Sequence variants of a designed minibinder against a VOC family protein

The target is a VOC family protein from Lentisphaerota, possibly one domain of a longer chain: MSATMTKGFHHVAMKVADLDKSIAFYAAIGMPVTAAWGEGDGRAVMIDCGNGNSLELFAGGAAGEKPVGFVTHFAFRVADTAACLKAAVAAGAVVTTDVKTLTIPSKPKEIPVCLAFCKGPDGEIIEFFQEL
The binder is a 73-residue minibinder, and its starting sequence is: GKLTVFISAEKLAELIDAAREMKKAGQKRPYVAAVKVEEDGKKRTMYLTISFDEDGKPILRLRDLAELIEAQQ

This is the structural model for those sequences.
Amino acid sequence: MSATMTKGFHHVAMKVADLDKSIAFYAAIGMPVTAAWGEGDGRAVMIDCGNGNSLELFAGGAAGEKPVGFVTHFAFRVADTAACLKAAVAAGAVVTTDVKTLTIPSKPKEIPVCLAFCKGPDGEIIEFFQEL
Amino acid sequence: GKLTVFISAEKLAELIDAAREMKKAGQKRPYVAAVKVEEDGKKRTMYLTISFDEDGKPILRLRDLAELIEAQQ
């Protein structure tokens, strides 16, 4: 039996240029807004990513696309990569890797996946990750 | 006052198609899109939710943020 003092991943926070646009974008790919607080450039929301994990979005971010940092992307477990990518594109995402099925040659077991990548409203790199 | 929603027929069709694909993929919650609205000369963002009746016809509702949070619980 292995128990840790932590209870799992809870959230990552991003500061975004247009909070309402980002709320709708993530809701379009199945990640609903669940809480909101603050005013003006101090507005913030919690976005439910499933399994108790969240994104925390803050208003007041700089305009324009942000460059990729040392955290290169976020991956979300999905049931249907193609449906999620289509929803993301309808919400304004730019596809960077179209839907693709492959087997990651990992050890001790290979990982068969269907995946895709896109850019979100601020240029954040999003991966849809469907284990097969 | 009068509430005007700005969306093209092409964009609306695209959103309904995306909503249908997400429903096929197992999403139970309505599909959500941001739309621009104007009321009494003031522009703001609201949320168009898309669901489907038993016959597969789209049901469209317009919500502000508080209503959206309540609807997704």
């Amino acid at each position: 039996m292995s128990a840790t003092m932590t209870k799992g991943f809870h959230h990552v926070a991003m500061k975004v240029a247009d909070l309402d646009k980002s709320i709708a974008f993530y809701a379009a790919i199945g990640m609903p807004v669940t809480a909101a607080w603050g005013e003006g450039d101090g507005r913030a929301v919690m976005i439910d990513c499933g399994n108790g994990n969240s994104l925390e979005l803050f208003a007041g971010g700089a305009a324009g696309e942000k460059p990729v940092g040392f955290v290169t992307h976020f991956a979300f477990r999905v049931a249907d990569t193609a449906a999620c990518l289509k929803a993301a594109v309808a919400a304004g995402a730019v596809v960077t890797t179209d839907v693709k099925t492959l087997t990651i040659p990992s050890k001790p077991k290979e990982i068969p996946v269907c995946l895709a990548f896109c850019k979100g409203p601020d240029g954040e790199i999003i991966e849809f990750f469907q284990e097969l | 006052g009068k509430l005007t929603v700005f969306i093209s027929a092409e964009k609306l069709a695209e959103l309904i198609d995306a909503a249908r694909e997400m429903k096929k993929a197992g999403q139970k919650r309505p599909y959500v899109a941001a739309v621009k609205v104007e009321e009494d000369g003031k522009k703001r963002t609201m949320y168009l939710t898309i669901s489907f009746d038993e016959d597969g016809k789209p049901i469209l509702r317009l919500r502000d943020l508080a209503e959206l949070i309540e609807a997704q619980q």

The target site is built mainly from two helical stretches rich in alanine. One runs from Asp20 to Ile29 and the other from Ala83 to Ala90. Beside them lie a loop containing Gly30, Pro32 and Val33 and a strand containing Thr34, Ala35 and Ala36. Most of this surface is nonpolar, with charge concentrated at a few points such as Asp20, Asp80 and Lys86.

The starting binder covers the site with two helices and two strands. On its first helix, Lys11, Glu14, Asp17, Glu21, Met22 and Ala25 face the target's second helical stretch and Asp80. On its strands, Tyr31, Val32, Thr45 and Tyr47 meet the alanines and Asp20. On its second helix, Leu65, Leu68, Ile69 and Gln72 cover the loop and strand around target Val33. The structures are computed models, and every effect on binding is likewise a computed judgement, drawn from how a structure prediction model rates the interface; nothing here is measured.

The first variant carries aspartate 17 to glutamine, on the binder's first helix. Introduced into the starting design, the replacement is predicted to produce no net change in binding, and the starting design remains the current lead. Asp17 forms a salt bridge with target Lys86, whereas Gln17 hardly reaches that lysine. Binder Glu14 also loses its contact with Ala90, and Met22 its contacts with Ala83 and Cys84. The modelled interface seems to tolerate the loss of this ion pair, perhaps because it lies among many nonpolar contacts.

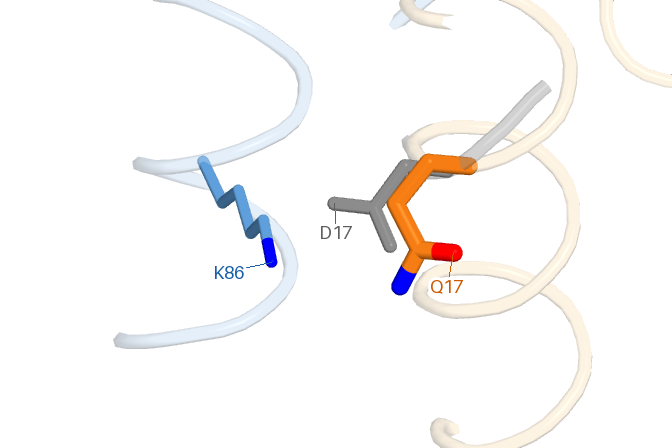
Close-up of aspartate 17 to glutamine, with the old side chain in gray, the new one in orange and target Lys86 in blue. Dashes in these pictures mark polar contacts in a single prediction; only those that persist from model to model count as bonds in the text.

The next variant changes glutamate 21 to lysine, one turn further along the same helix. In this binder, the replacement is predicted to leave binding about the same, and the lead does not change. Glu21 rests against target Lys86, and Lys21 stays beside it, now with a like charge nearby. Some repulsion is expected from this pairing, but the contacts do not show what offsets it.

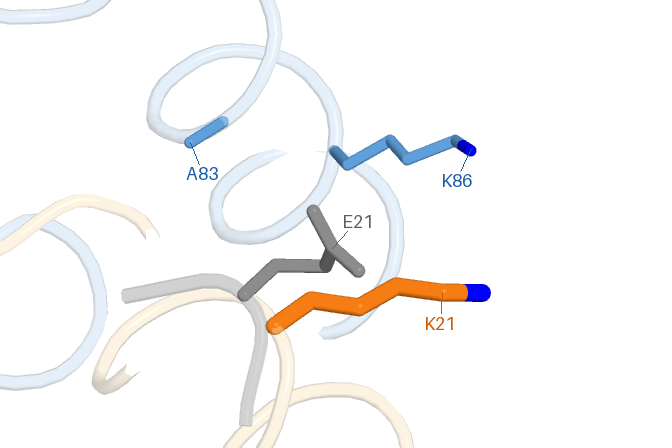
Close-up of glutamate 21 to lysine, with target Ala83 and Lys86.

Lysine 11 to methionine alters the start of the binder's first helix. The complex between the target and this variant is predicted to be as tight as that of the current lead, which is kept. The side chain of Lys11 hydrogen-bonds to the backbone of target Ala90; Met11 makes no lasting contact, while binder Val32 gains one with target Ala24. The lost hydrogen bond probably contributes little, as lysine is also well satisfied by water.

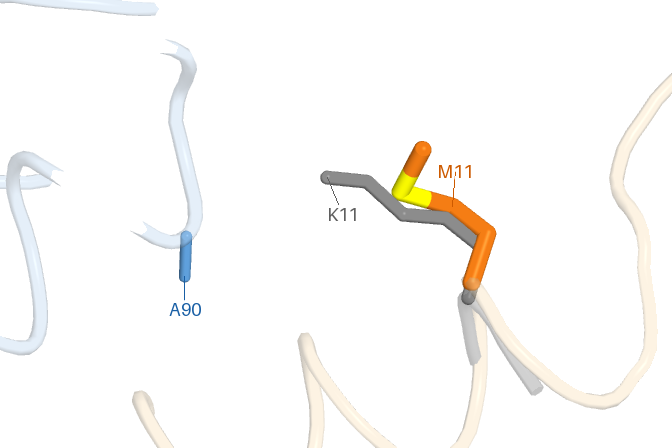
Close-up of lysine 11 to methionine, with target Ala90.

Valine 32 to lysine places a charged side chain on the binder's second strand, in the middle of the interface. Introduced into the current lead, it is predicted to produce a loss in binding and is not carried forward. Val32 lies against target Ala27, but the model does not settle on a position for Lys32. A likely reason is that a long, charged chain finds no partner on this alanine surface.

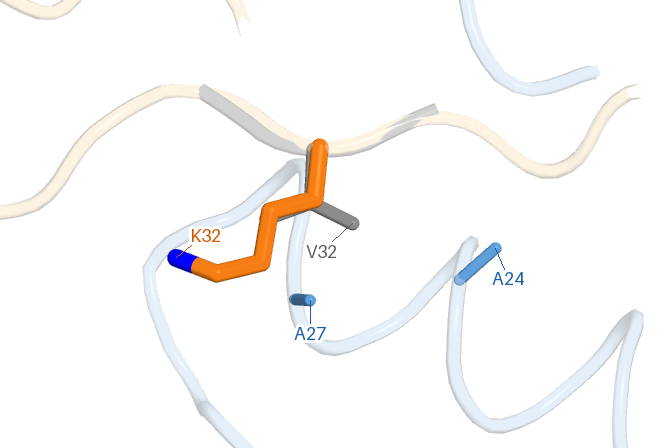
Close-up of valine 32 to lysine, with target Ala24 and Ala27.

Alanine 18 to isoleucine enlarges a small residue on the binder's first helix. In this binder, the replacement is predicted to make no clear difference to binding, so the lead stands. Ala18 only grazes target Lys86, Ala87 and Ala90, while Ile18 lies firmly against the first two. Binder Glu21 gains a salt bridge with Lys86, but Glu14 loses its contact with Ala90 and Tyr31 its hydrogen bond to the backbone of Ala87. The gains and losses plausibly cancel.

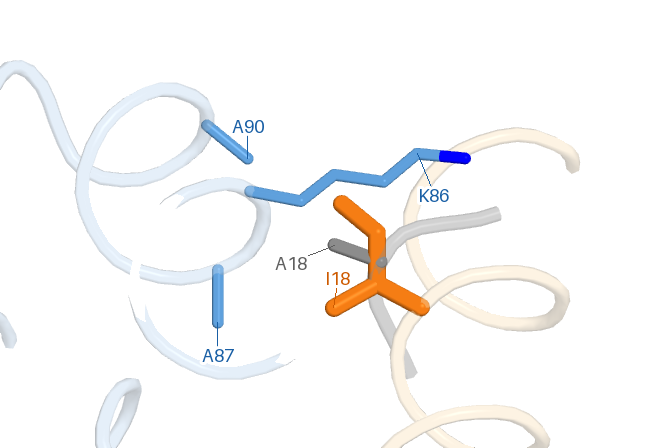
Close-up of alanine 18 to isoleucine, with target Lys86, Ala87 and Ala90.

Tyrosine 47 to phenylalanine removes a single hydroxyl group on the binder's third strand. The complex between the target and this variant is predicted to be much tighter than that of the current lead, and the variant becomes the new lead. Tyr47 hydrogen-bonds to target Asp20 and lies against Ile23 and Ala24. Phe47 gives up the hydrogen bond but keeps all three residues in contact, and binder Val32 now also meets Ala24. The inference is that a purely nonpolar ring suits this patch better than one whose hydroxyl must be kept satisfied.

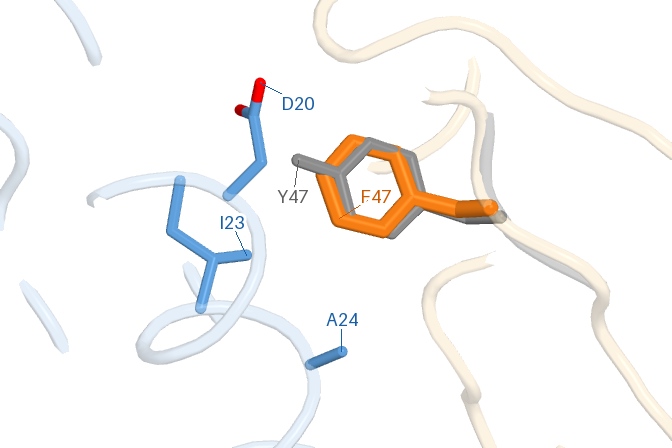
Close-up of tyrosine 47 to phenylalanine, with target Asp20, Ile23 and Ala24.

Alanine 33 to lysine affects the binder's second strand, next to Val32. Introduced into the Phe47 lead, it is predicted to produce a loss in binding, and the lead is retained. Ala33 makes only a marginal contact with target Ala24, and Lys33 makes equally slight ones with Ala24, Ala90 and Ala91. Binder Tyr31 gains a hydrogen bond to the backbone of Ala91. The added charge has no evident partner among these alanines, which may explain the loss.

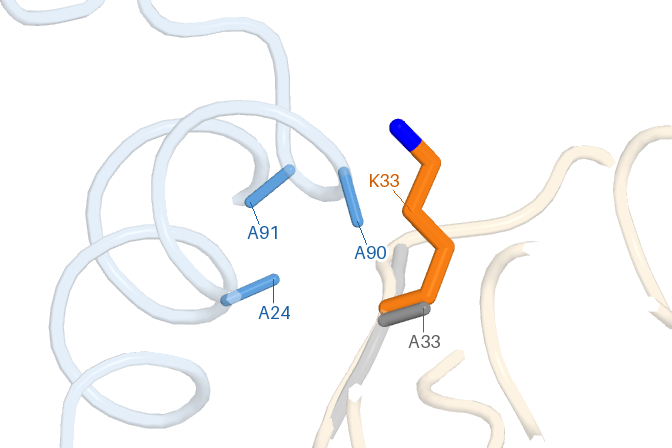
Close-up of alanine 33 to lysine, with target Ala24, Ala90 and Ala91.

Glutamate 21 to lysine is now examined again, this time beside Phe47. In this binder, the replacement is predicted to reduce binding, and it is not adopted. Glu21 lies against target Lys86, but Lys21 keeps no lasting contact with the target. Binder Glu14 also loses Ala90, and Tyr31 loses Ala87. Like charges at binder position 21 and target position 86 probably disfavor the contact, although the same replacement is predicted to be neutral in the starting design, so the size of the effect depends on context.

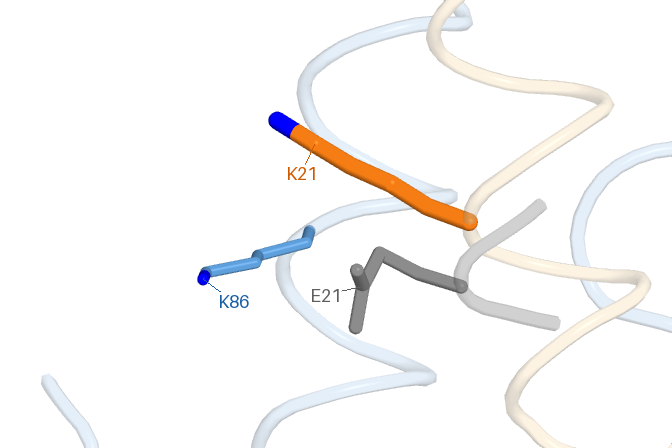
Close-up of glutamate 21 to lysine in the Phe47 lead, with target Lys86.

Leucine 68 to phenylalanine puts an aromatic ring on the binder's second helix. The complex between the target and this variant is predicted to be much weaker than that of the current lead, which stays in place. Leu68 touches target Val33 alone, whereas Phe68 reaches Ile23, Ala27 and Val33. Its neighbors pay for this: binder Leu65 loses Val33, and Ile69 loses Thr34 and Ala35. The larger ring appears to disturb a closely fitted row of side chains.

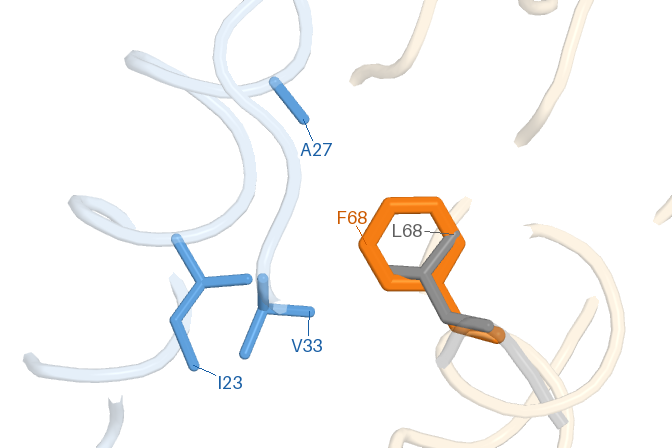
Close-up of leucine 68 to phenylalanine, with target Ile23, Ala27 and Val33.

Glutamine 27 to phenylalanine lies in the loop after the binder's first helix. Introduced into the current lead, it is predicted to produce a loss in binding and is set aside. Gln27 has only slight contact with target Ala27 and Gly30, while Phe27 settles against Cys84. The new contact evidently does not compensate, possibly because a bulky ring fits poorly at this loop.

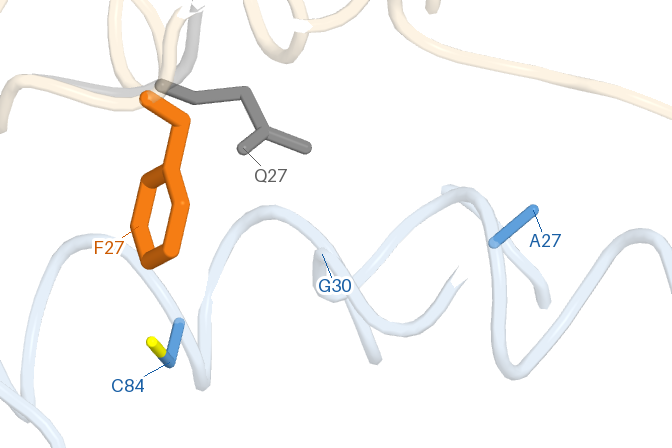
Close-up of glutamine 27 to phenylalanine, with target Ala27, Gly30 and Cys84.

Leucine 65 to isoleucine keeps the size and nonpolar character of a residue on the binder's second helix but changes its branching. In this binder, the replacement is predicted to reduce binding, and Leu65 is kept. Leu65 lies against target Ile23, Val33 and Ala36; Ile65 retains only Ala36, though binder Glu21 gains contact with Ala83. As the two side chains are isomers, shape rather than polarity is the likely cause.

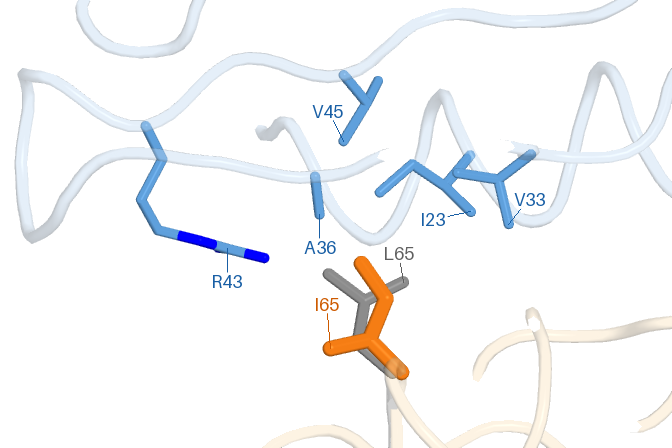
Close-up of leucine 65 to isoleucine, with target Ile23, Val33, Ala36, Arg43 and Val45.

Glutamate 14 to aspartate shortens an acidic side chain on the binder's first helix. The complex between the target and this variant is predicted to be weaker than that of the current lead, which remains. Glu14 rests on target Ala90, and Asp14 scarcely meets it. The charge is unchanged, so the loss of reach is the simplest explanation.

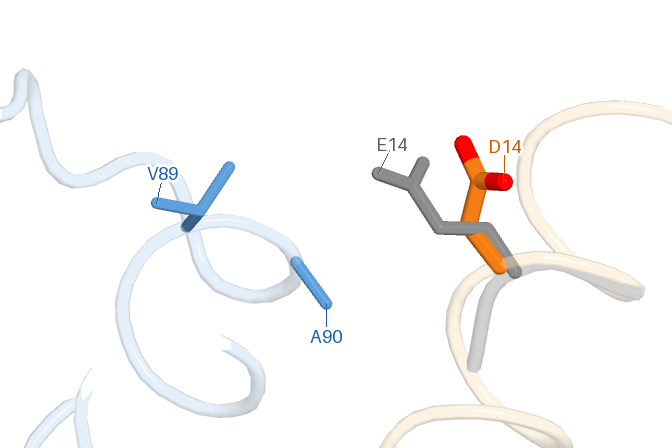
Close-up of glutamate 14 to aspartate, with target Val89 and Ala90.

Alanine 25 to lysine comes near the end of the same helix. Introduced into the current lead, it is predicted to produce a loss in binding and is not retained. Ala25 lies against target Asp80, yet Lys25 contacts Ala83 instead of pairing with that aspartate. Binder Asp17 loses its salt bridge with Lys86, Glu14 its contact with Ala90, and Met22 its contact with Ala83. The longer chain may disturb the fit of the helix.

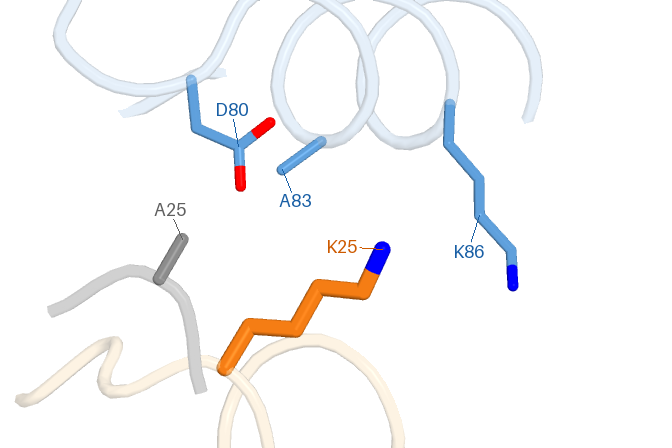
Close-up of alanine 25 to lysine, with target Asp80, Ala83 and Lys86.

Glutamine 72 to leucine alters the end of the binder's second helix. In this binder, the replacement is predicted to improve binding, and the variant, which also carries Phe47, becomes the new lead. Gln72 lies against target Pro32 and hydrogen-bonds to the backbone of Val33. Leu72 keeps the proline contact but not the hydrogen bond, and binder Arg29 loses its own to the backbone of Gly30. A nonpolar side chain presumably suits the proline well enough to outweigh these losses.

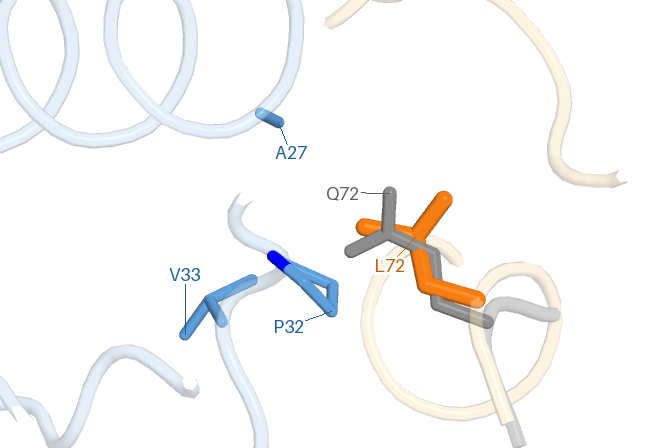
Close-up of glutamine 72 to leucine, with target Ala27, Pro32 and Val33.

Valine 32 to tryptophan returns to the center of the binder's second strand with a much larger side chain. The complex between the target and this variant is predicted to be much weaker than that of the current lead, so Val32 stays. Val32 lies against target Ala24 and Ala27, whereas Trp32 has no reliably modelled position. The space here is probably too small for a large aromatic ring system.

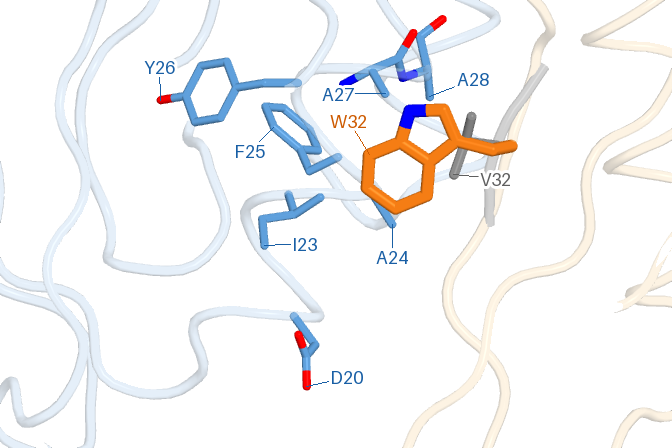
Close-up of valine 32 to tryptophan, with the variant laid onto the earlier design's pose and target Asp20, Ile23, Ala24, Phe25, Tyr26, Ala27 and Ala28 shown.

Valine 32 to alanine makes the opposite change in size at that position. Introduced into the current lead, it is predicted to produce a large loss in binding, and it is not carried forward. Val32 sits firmly on target Ala24 and Ala27, while Ala32 only skims these residues and Ala28. The smaller side chain likely leaves the contact underfilled.

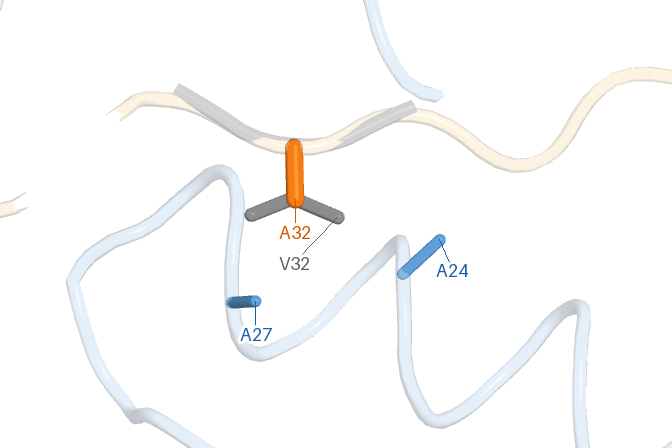
Close-up of valine 32 to alanine, with target Ala24 and Ala27.

Glutamate 14 to methionine exchanges an acidic side chain for a nonpolar one of similar length. In this binder, the replacement is predicted to leave binding essentially unaltered, and the lead is unchanged. Both Glu14 and Met14 lie against target Ala90. Together with the aspartate variant, this suggests that reach matters more than charge at this position.

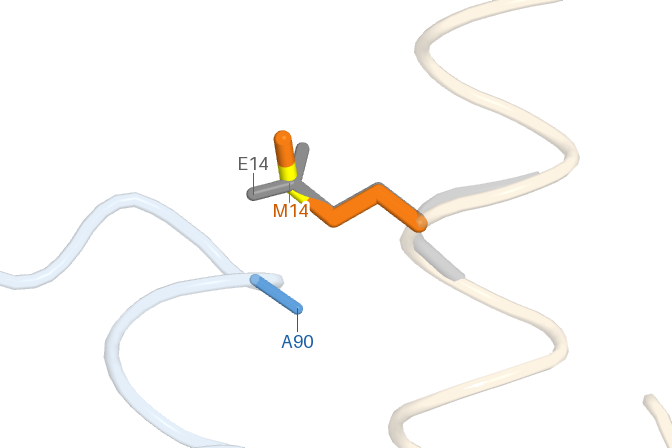
Close-up of glutamate 14 to methionine, with target Ala90.

Leucine 72 to arginine brings a polar side chain back to the end of the binder's second helix. The complex between the target and this variant is predicted to be weaker than that of the current lead, which keeps Leu72. Leu72 covers target Pro32, but Arg72 lies against Thr34 instead, and binder Ile69 gains contact with Ala36. The charged group probably makes a poorer partner for this mostly nonpolar edge.

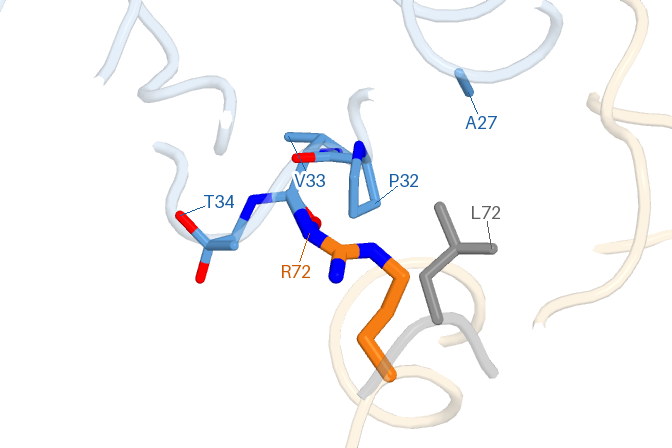
Close-up of leucine 72 to arginine, with target Ala27, Pro32, Val33 and Thr34.

Tyrosine 31 to methionine exchanges an aromatic residue on the binder's second strand for a flexible, nonpolar one. Introduced into the current lead, it is predicted to produce a large gain in binding, and the variant becomes the new lead. Tyr31 lies against target Ala28 and Ala87 and hydrogen-bonds to the backbone of Ala87; Met31 keeps only Ala28. Binder Ala18, however, now rests against Lys86 and Ala87. A slimmer side chain may let the first helix settle closer, though the contacts only partly account for so large an effect.

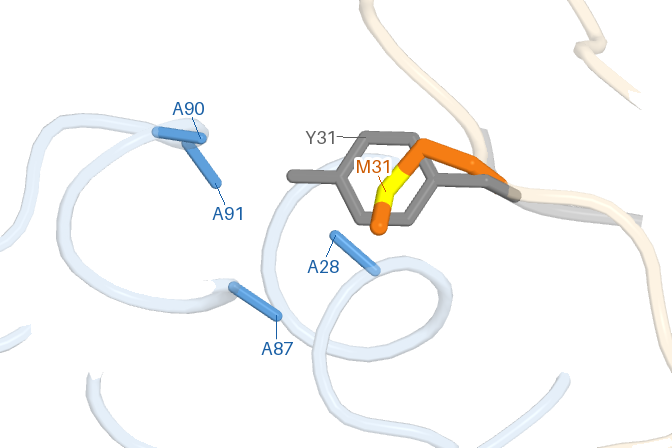
Close-up of tyrosine 31 to methionine, with target Ala28, Ala87, Ala90 and Ala91.

The best design overall is this last lead, which combines Phe47, Leu72 and Met31 and is predicted to bind far better than the starting design. Its sequence is: GKLTVFISAEKLAELIDAAREMKKAGQKRPMVAAVKVEEDGKKRTMFLTISFDEDGKPILRLRDLAELIEALQ

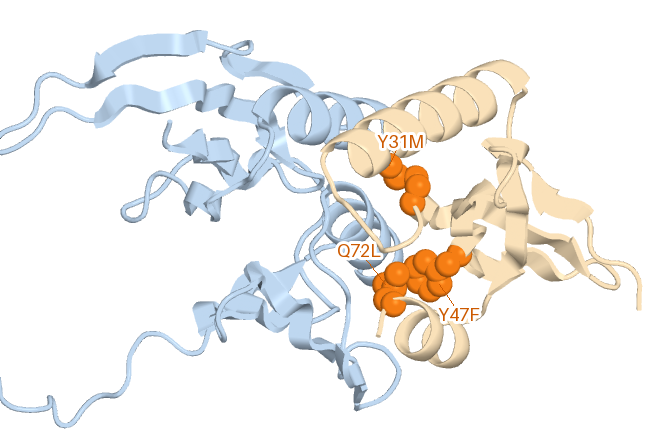
The whole final complex, with the target in pale blue, the binder in pale orange and the side chains that differ from the start as orange spheres.

Taken together, the predictions favor a binder that meets this alanine-rich site with closely fitted nonpolar side chains. The center of the interface is binder position 32, where valine is preferred: alanine appears too small, tryptophan too large and lysine unsuitably charged. At position 47, phenylalanine is favored over tyrosine against target Ile23 and Ala24, even beside Asp20. At position 31, methionine is favored over tyrosine. In both cases, and at position 72, the better variant gives up a hydrogen bond, so such a bond is not worth keeping here for its own sake.

On the second helix, the predictions favor leucine at positions 65, 68 and 72, around target Ile23, Pro32 and Val33. Isoleucine at 65, phenylalanine at 68 and arginine at 72 all fare worse, and phenylalanine at 68 does so despite touching more of the target. The number of contacts is therefore a poor guide when neighboring side chains are displaced.

The first helix is more tolerant. Position 14 needs a side chain long enough to reach target Ala90, whether glutamate or methionine. In the starting design, glutamine at 17, methionine at 11 and isoleucine at 18 are all predicted to be neutral, although these were not examined in the later leads. Glutamate at 21 is the safer choice beside target Lys86, since lysine there ranges from neutral to unfavorable. Lysine is also best avoided at positions 25 and 33, as is phenylalanine at 27. Whether these preferences hold for real molecules remains to be tested by experiment.